# Varying a minibinder along a strand of ribonucleoside-diphosphate reductase

A phenylalanine sat on a β-sheet of the target, its hydrophobic ring flanked by a glutamate and a lysine. It marked the site for a 76-residue minibinder against ribonucleoside-diphosphate reductase from Phycisphaerae, an enzyme that makes the building blocks of DNA. Every structure and outcome here came from computation, with nothing measured at the bench.

Target sequence: MTSLNTRRTLSSTRESMTHKFSINGHEGYLTLGLFDDGSVGEIFIKMAKEGSTLSGLIQGFCRAFSLCLQFGLPAADACKRFEGMRFDPMGPTSNPDIPNCSSILDYVSKYLQSSAVTSLQEDSQTPQAQNSAATAFSEAV

Starting binder: MEFRYFKLKNGDIFEIAVPDEDDTYVRYESVDKDEDKDPTYEVTEEPHPDDPGRAIYRFIDAYTDEVEEYIVPVQQ

Backbone model:
Amino acid sequence: MTSLNTRRTLSSTRESMTHKFSINGHEGYLTLGLFDDGSVGEIFIKMAKEGSTLSGLIQGFCRAFSLCLQFGLPAADACKRFEGMRFDPMGPTSNPDIPNCSSILDYVSKYLQSSAVTSLQEDSQTPQAQNSAATAFSEAV
Amino acid sequence: MEFRYFKLKNGDIFEIAVPDEDDTYVRYESVDKDEDKDPTYEVTEEPHPDDPGRAIYRFIDAYTDEVEEYIVPVQQ
Repeated sequence: MTSLNTRRTLSSTRESMTHKFSINGHEGYLTLGLFDDGSVGEIFIKMAKEGSTLSGLIQGFCRAFSLCLQFGLPAADACKRFEGMRFDPMGPTSNPDIPNCSSILDYVSKYLQSSAVTSLQEDSQTPQAQNSAATAFSEAV
Repeated sequence: MEFRYFKLKNGDIFEIAVPDEDDTYVRYESVDKDEDKDPTYEVTEEPHPDDPGRAIYRFIDAYTDEVEEYIVPVQQ
């Protein structure tokens, strides 16, 4: 039980990615802080032009979401709670893999579940064919 | 992917790769080893508005919104 309550923190040697996007002409940035295995351990969302109240609410959401990830909630399960939420800005996006969204949280939820993000963990956890250092396991069988 | 190096005022050294206009990949080691207080940076790269031969790199503390900015030549 203690492992479910133990916070997994990001390493002092950090990897992150900042992803630029737009929703119906409104530009924003999503920054992902990654655990050592390439899975997402933090998120930060900033819209290029946002009032202080919206900025504060987005920051609060991101801090709570990030704590959930660090305490063991899988990102896919977290995303199911926000996917499909409807509020402006909504509509066409800059991402051809997510051509339309119903809100900032809908976009971010879909993006976090996309191969653009999930492949970061797959690259870290390396199937045998990912690297030249991969052994000839499949060949030995 | 080509990495570019920056040293911030706090001593953190960043390795930055910008493989396309939307994504910026970052690796850095924090000189402050307090894991509970060590924020993730938002890092953006954009062209200089007045000089197409230069780019602006912004390092934004994700918790405080404090910004360090570097204007450097575009990579060749």

That phenylalanine, target F44, touched binder T40, A62 and Y63. Nearby, the binder's third strand and adjoining loops paired backbone to backbone with target S12, R14, S16, T18 and K20, while binder D65 formed a salt bridge with target K46. A script chose the binder mutations, applying each set to the running best.

## Design 1: T24L and Y28H

T24L with Y28H outperformed the starting binder in silico. Both third-strand positions kept their backbone hydrogen bonds, to target T18 and R14 respectively. The leucine also leaned against T18, while the histidine gave up the tyrosine's packing against R14, and the pose shifted. Extra nonpolar contact may have helped, but neither mutation was tested alone. Both were carried forward.

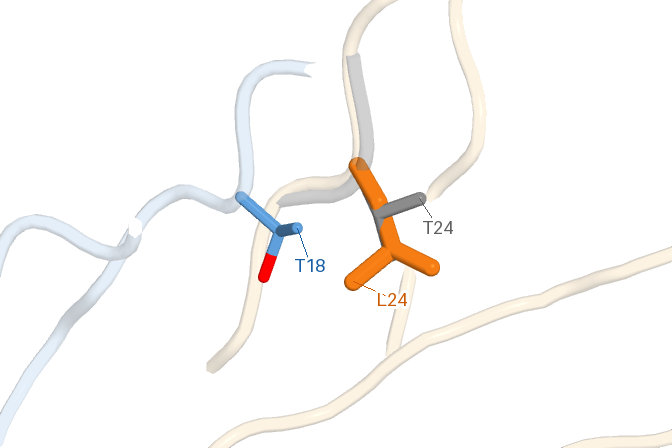
Binder T24L beside target T18, with the old side chain gray, the new one orange and the target blue. Dashes in these pictures mark polar contacts in a single prediction; the description keeps to bonds found in a majority of the models.

## Design 2: V26P and E29H

V26P and E29H were predicted to weaken binding greatly, and were dropped. Binder V26 had shared a backbone hydrogen bond with target S16, whereas E29 only grazed target S12 and T13. The variant could not be placed reliably. Proline lacks an amide hydrogen and fits poorly within strands, making it the likelier culprit.

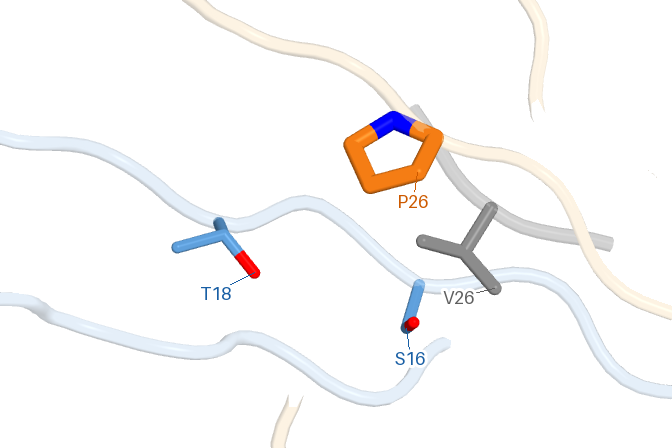
Binder V26P overlaid on the earlier pose, near target S16 and T18.

## Design 3: R27N and D65I

Pairing R27N with D65I gave a design far inferior by the score. Binder R27 had only brushed target T13, R14 and E15, but D65, on the sixth strand, had formed the salt bridge with target K46. Isoleucine cannot replace that charge, which may partly explain why no dependable binding arrangement emerged. The running best stood.

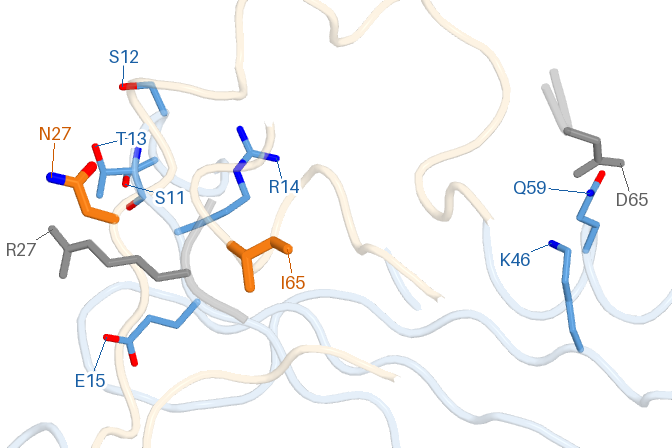
Binder R27N and D65I overlaid on the earlier pose, with target residues including R14, E15 and K46.

## Design 4: V26A, E35P and D38A

Together, V26A, E35P and D38A were predicted to stabilize the complex. Binder A26 preserved the backbone bond to target S16. In the loop after that strand, E35 had lacked a steady partner, while its proline replacement rested against target S11. Binder D38 had by now formed a salt bridge with target R7, but lay near the like charge of target E42. Alanine instead nestled against target S12, and elsewhere binder R27 gained contact with target E15.

Less repulsion and closer loop packing plausibly outweighed the lost salt bridge, although the credit cannot be divided. This became the running best.

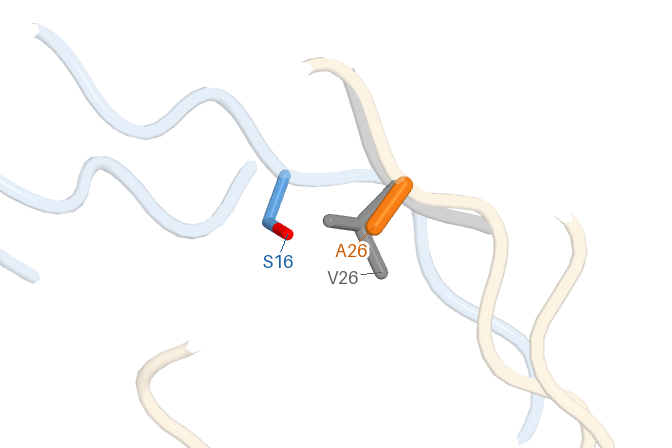
Binder V26A beside target S16.

## Design 5: A17Q, A26E and A62L

A17Q, A26E and A62L underperformed by a wide margin in silico and were discarded. Binder A17, on the second strand, had no regular target contact, A26 paired with target S16, and loop residue A62 touched target F44. The variant's placement was too uncertain to read. Leucine may have crowded the ring, or glutamate may have brought an unwelcome charge.

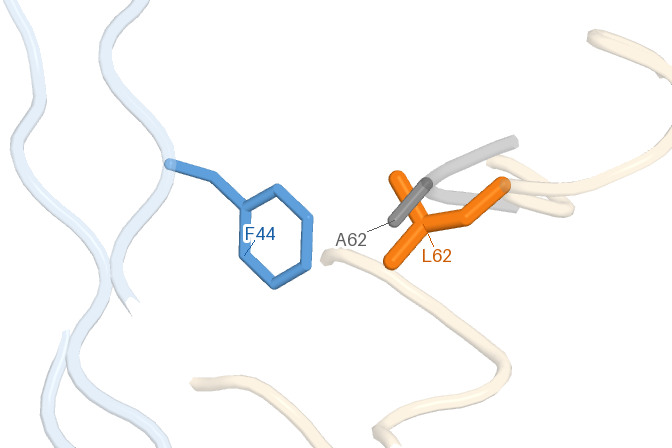
Binder A62L overlaid on the earlier pose, next to target F44.

## Design 6: A17Y and V43M

A17Y plus V43M was predicted to diminish binding sharply. Binder position 17 still made no lasting contact, while fourth-strand position 43 lost its backbone hydrogen bond to target T18. The pose moved, separating binder R27 from target E15, binder T40 from target R14, and binder E42 from target K46. Added bulk may have disturbed how the binder sat, and neither mutation was kept.

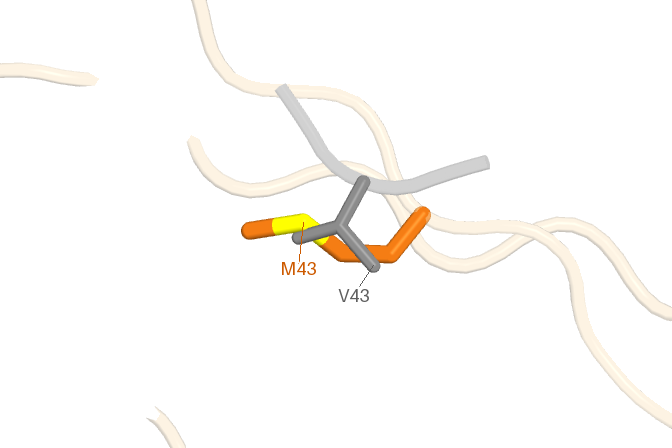
Binder V43M, with the old binder overlaid on the new pose.

## Design 7: L24V and E29R

With L24V and E29R, predicted binding was essentially unchanged, so the running best remained. Valine kept the backbone bond to target T18, and arginine skimmed target S12 and T13 as glutamate had. A charge reversal at so peripheral a position apparently mattered little.

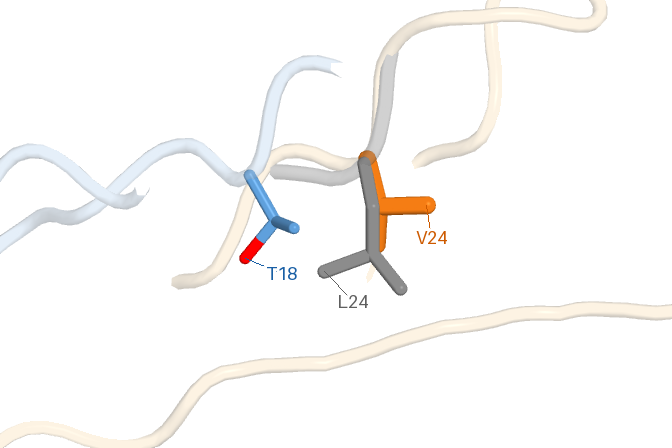
Binder L24V beside target T18.

## Design 8: R27D, T44V and Y63E

The combination of R27D, T44V and Y63E was predicted to destabilize the complex severely, and was set aside. Binder R27 had lain against target E15, binder T44 against target Y29, and binder Y63 against target F44 and R63, with a backbone hydrogen bond to the latter. No trustworthy pose remained. Putting an acid near E15 and removing an aromatic partner of F44 are both plausible causes.

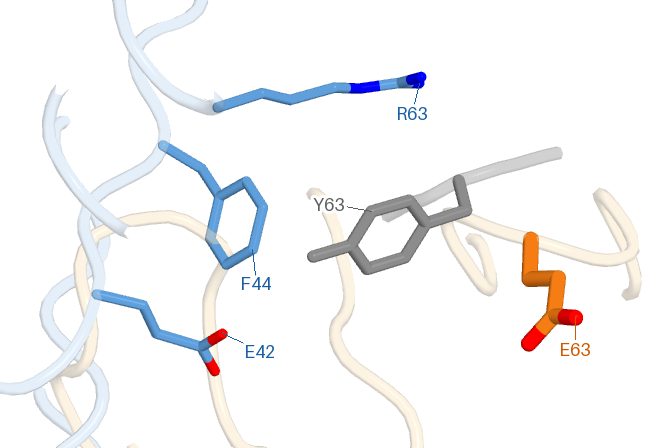
Binder Y63E overlaid on the earlier pose, among target E42, F44 and R63.

## Design 9: L24I and E29S

L24I with E29S was inferior by the score and was not kept. Isoleucine retained the backbone bond to target T18, and serine made the same glancing approach to target S12 and T13. The contacts did not explain the decline.

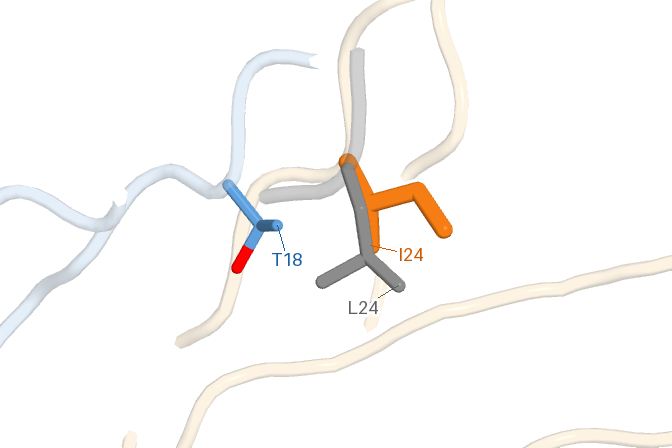
Binder L24I beside target T18.

## Design 10: A62Y and Y63H

The loop mutations A62Y and Y63H were predicted to weaken binding substantially. Binder Y62 reached beyond target F44 to I45 and Q59, hydrogen bonding to the I45 backbone. Binder H63, however, lost target F44 and only brushed target Q59 and R63.

The pose shifted, and binder T40, E42 and V43 lost their respective links to target R14, K46 and T18. New local contacts seemingly came at the expense of the wider interface. The running best was retained.

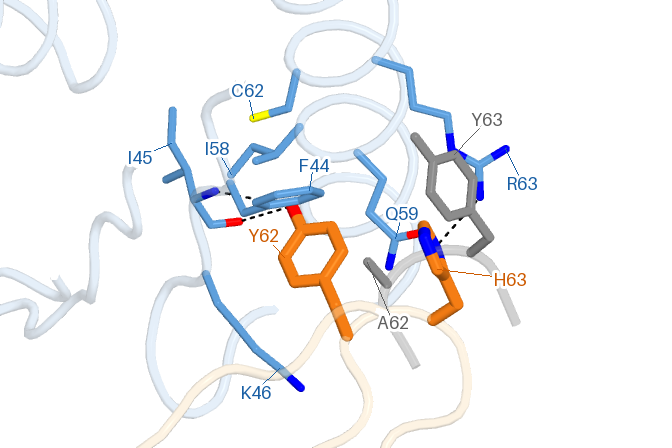
Binder A62Y and Y63H, with target residues including F44, I45, Q59 and R63.

## Design 11: Y25F and E42W

In silico, Y25F and E42W heavily underperformed the running best, which stayed in place. Binder F25 remained against target M17 and also reached target F137. On the fourth strand, binder E42 had touched target F44 and formed a salt bridge with target K46. Tryptophan lay against target Y29, T31 and K46 but offered no charge, suggesting that more surface was a poor trade here, though Y25F may have contributed.

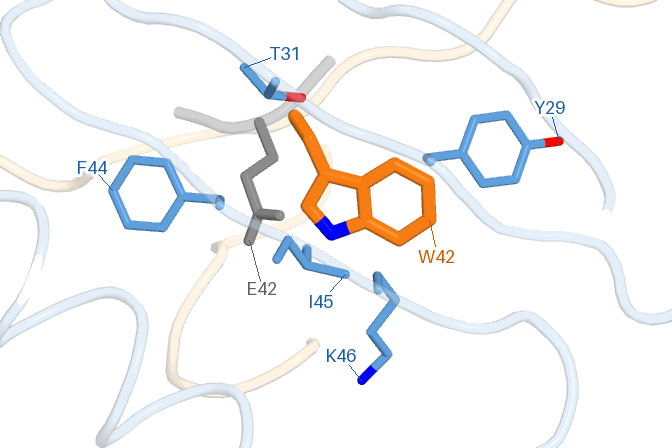
Binder E42W among target Y29, T31, F44, I45 and K46.

## Design 12: P19L, L24T and H28L

P19L, L24T and H28L were predicted to diminish binding and went no further. Binder loop position 19 had no steady target contact before or after. The binder adopted a different pose, in which positions 24 and 28 lost their backbone bonds to target T18 and R14. Threonine had supported that pairing in the starting binder, so it is an unlikely explanation by itself.

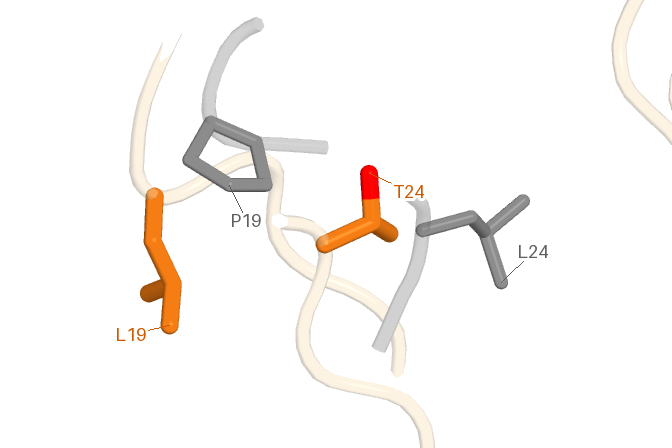
Binder L24T and P19L, with the old binder overlaid on the new pose.

## Design 13: P19L and A26Y

P19L with A26Y came out about level by the score, leaving the running best as it was. Binder L19 stayed off the interface. Binder Y26 kept the backbone bond to target S16 and spread over S16 and M17, while binder D22 and Y25 gained contacts with target K20 and E15, respectively. Position 26 evidently had room for a ring, but more contacts did not mean a better design.

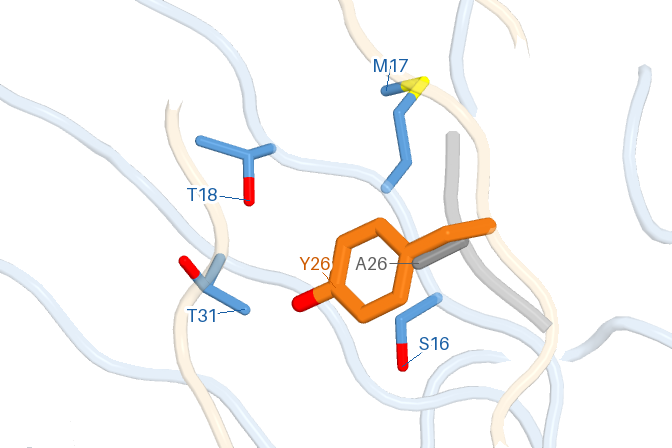
Binder A26Y with target S16, M17, T18 and T31.

## Design 14: L24Y and H28F

L24Y and H28F proved far inferior by the score, and neither was adopted. Both kept their backbone bonds, with the tyrosine adding packing against target T18 and the phenylalanine against target R14 and S16. These contacts gave no clear reason for so large a drop.

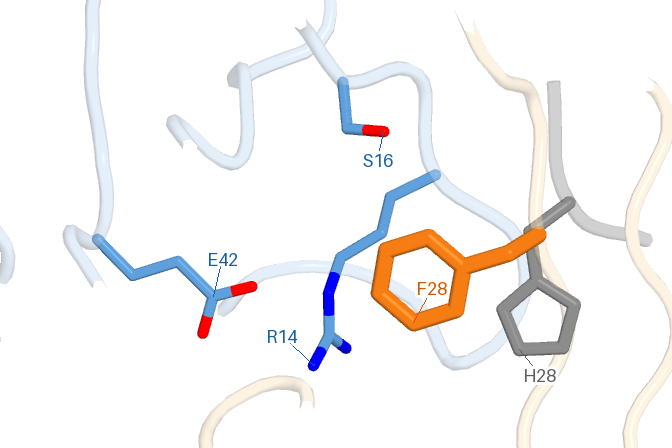
Binder H28F near target R14, S16 and E42.

## Design 15: D23N and L24V

D23N and L24V were predicted to strengthen binding, and both entered the running best. On the third strand, N23 kept the aspartate's hydrogen bond to target H19 but lost its contact with target M17. Binder V24 maintained the backbone bond to target T18.

L24V had appeared in the neutral design 7, which hints that the uncharged amide mattered. Valine also suits strands well, however, and neither mutation was isolated.

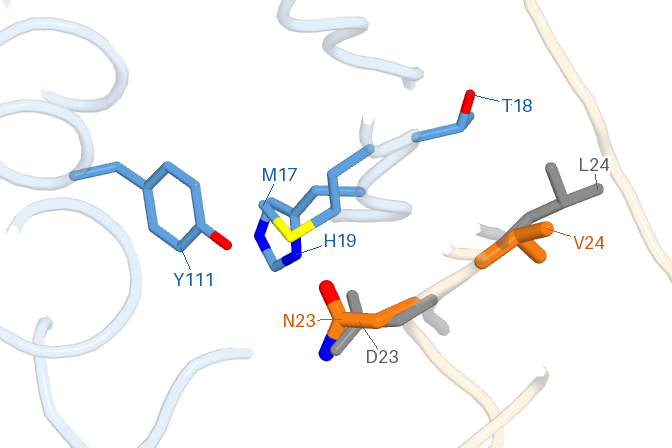
Binder D23N and L24V with target M17, T18, H19 and Y111.

## Design 16: A26L, E42R and V43A

A26L, E42R and V43A made little difference in silico and were not carried forward. Binder L26 and A43 preserved the backbone bonds to target S16 and T18. Binder R42 still touched target Y29 and K46, without the salt bridge. As the pose shifted, binder Y5 and R27 met target F137 and T13, while binder S30 and D36 let go of target S12 and R7. Gains and losses may have cancelled, so the salt bridge at binder position 42 did not appear indispensable.

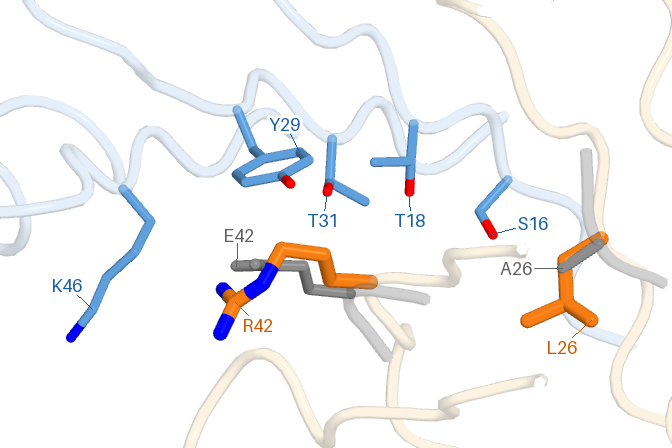
Binder E42R and A26L with target S16, T18, Y29, T31 and K46.

## The resulting binder

Design 15 was the overall best, far superior to the start by the score and with a confidently predicted interface. It carried D23N, T24V, V26A, Y28H, E35P and D38A.

Final sequence: MEFRYFKLKNGDIFEIAVPDEDNVYARHESVDKDPDKAPTYEVTEEPHPDDPGRAIYRFIDAYTDEVEEYIVPVQQ

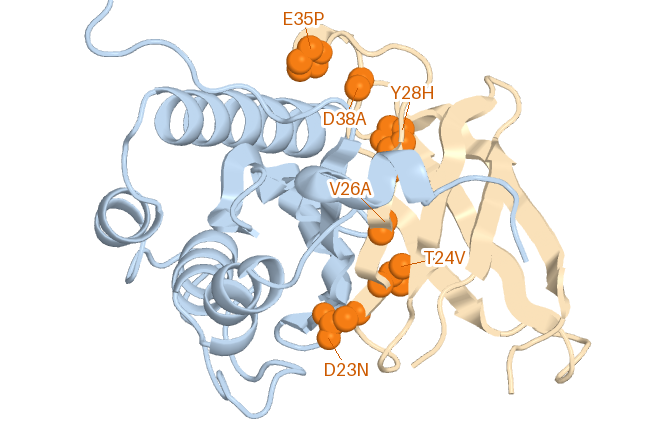
The whole final complex, with the target pale blue, the binder pale orange and side chains that differ from the start as orange spheres.

## What this target wants from a binder

The predictions favored an intact strand pairing, with binder positions 22, 24, 26, 28 and 30 bonded to the backbone of target K20, T18, S16, R14 and S12. Valine or leucine suited binder position 24, alongside histidine at 28 and an asparagine at 23 bonded to target H19. Binder position 26 accepted alanine, leucine or tyrosine, whereas designs with proline or glutamate there fared badly. Between the paired positions, binder Y25 covered target M17 and L120, and binder R27 supplied a positive charge for target E15.

Around target F44, the favored binder arrangement was T40, a small A62 and an aromatic Y63. The best design also offered the acids E42 and D65 to target K46, used the V43 backbone to reach target T18, and set T44 against target Y29. Its loop had uncharged P35 and A38, keeping D36 for target R7.

The predictions disfavored designs that broke the strand pairing, remodelled binder positions 62 and 63, replaced R27 or D65, combined Y24 with F28, or put tryptophan at 42 or methionine at 43. Because mutations always came in groups, these preferences apply more firmly to the combinations than to any single side chain.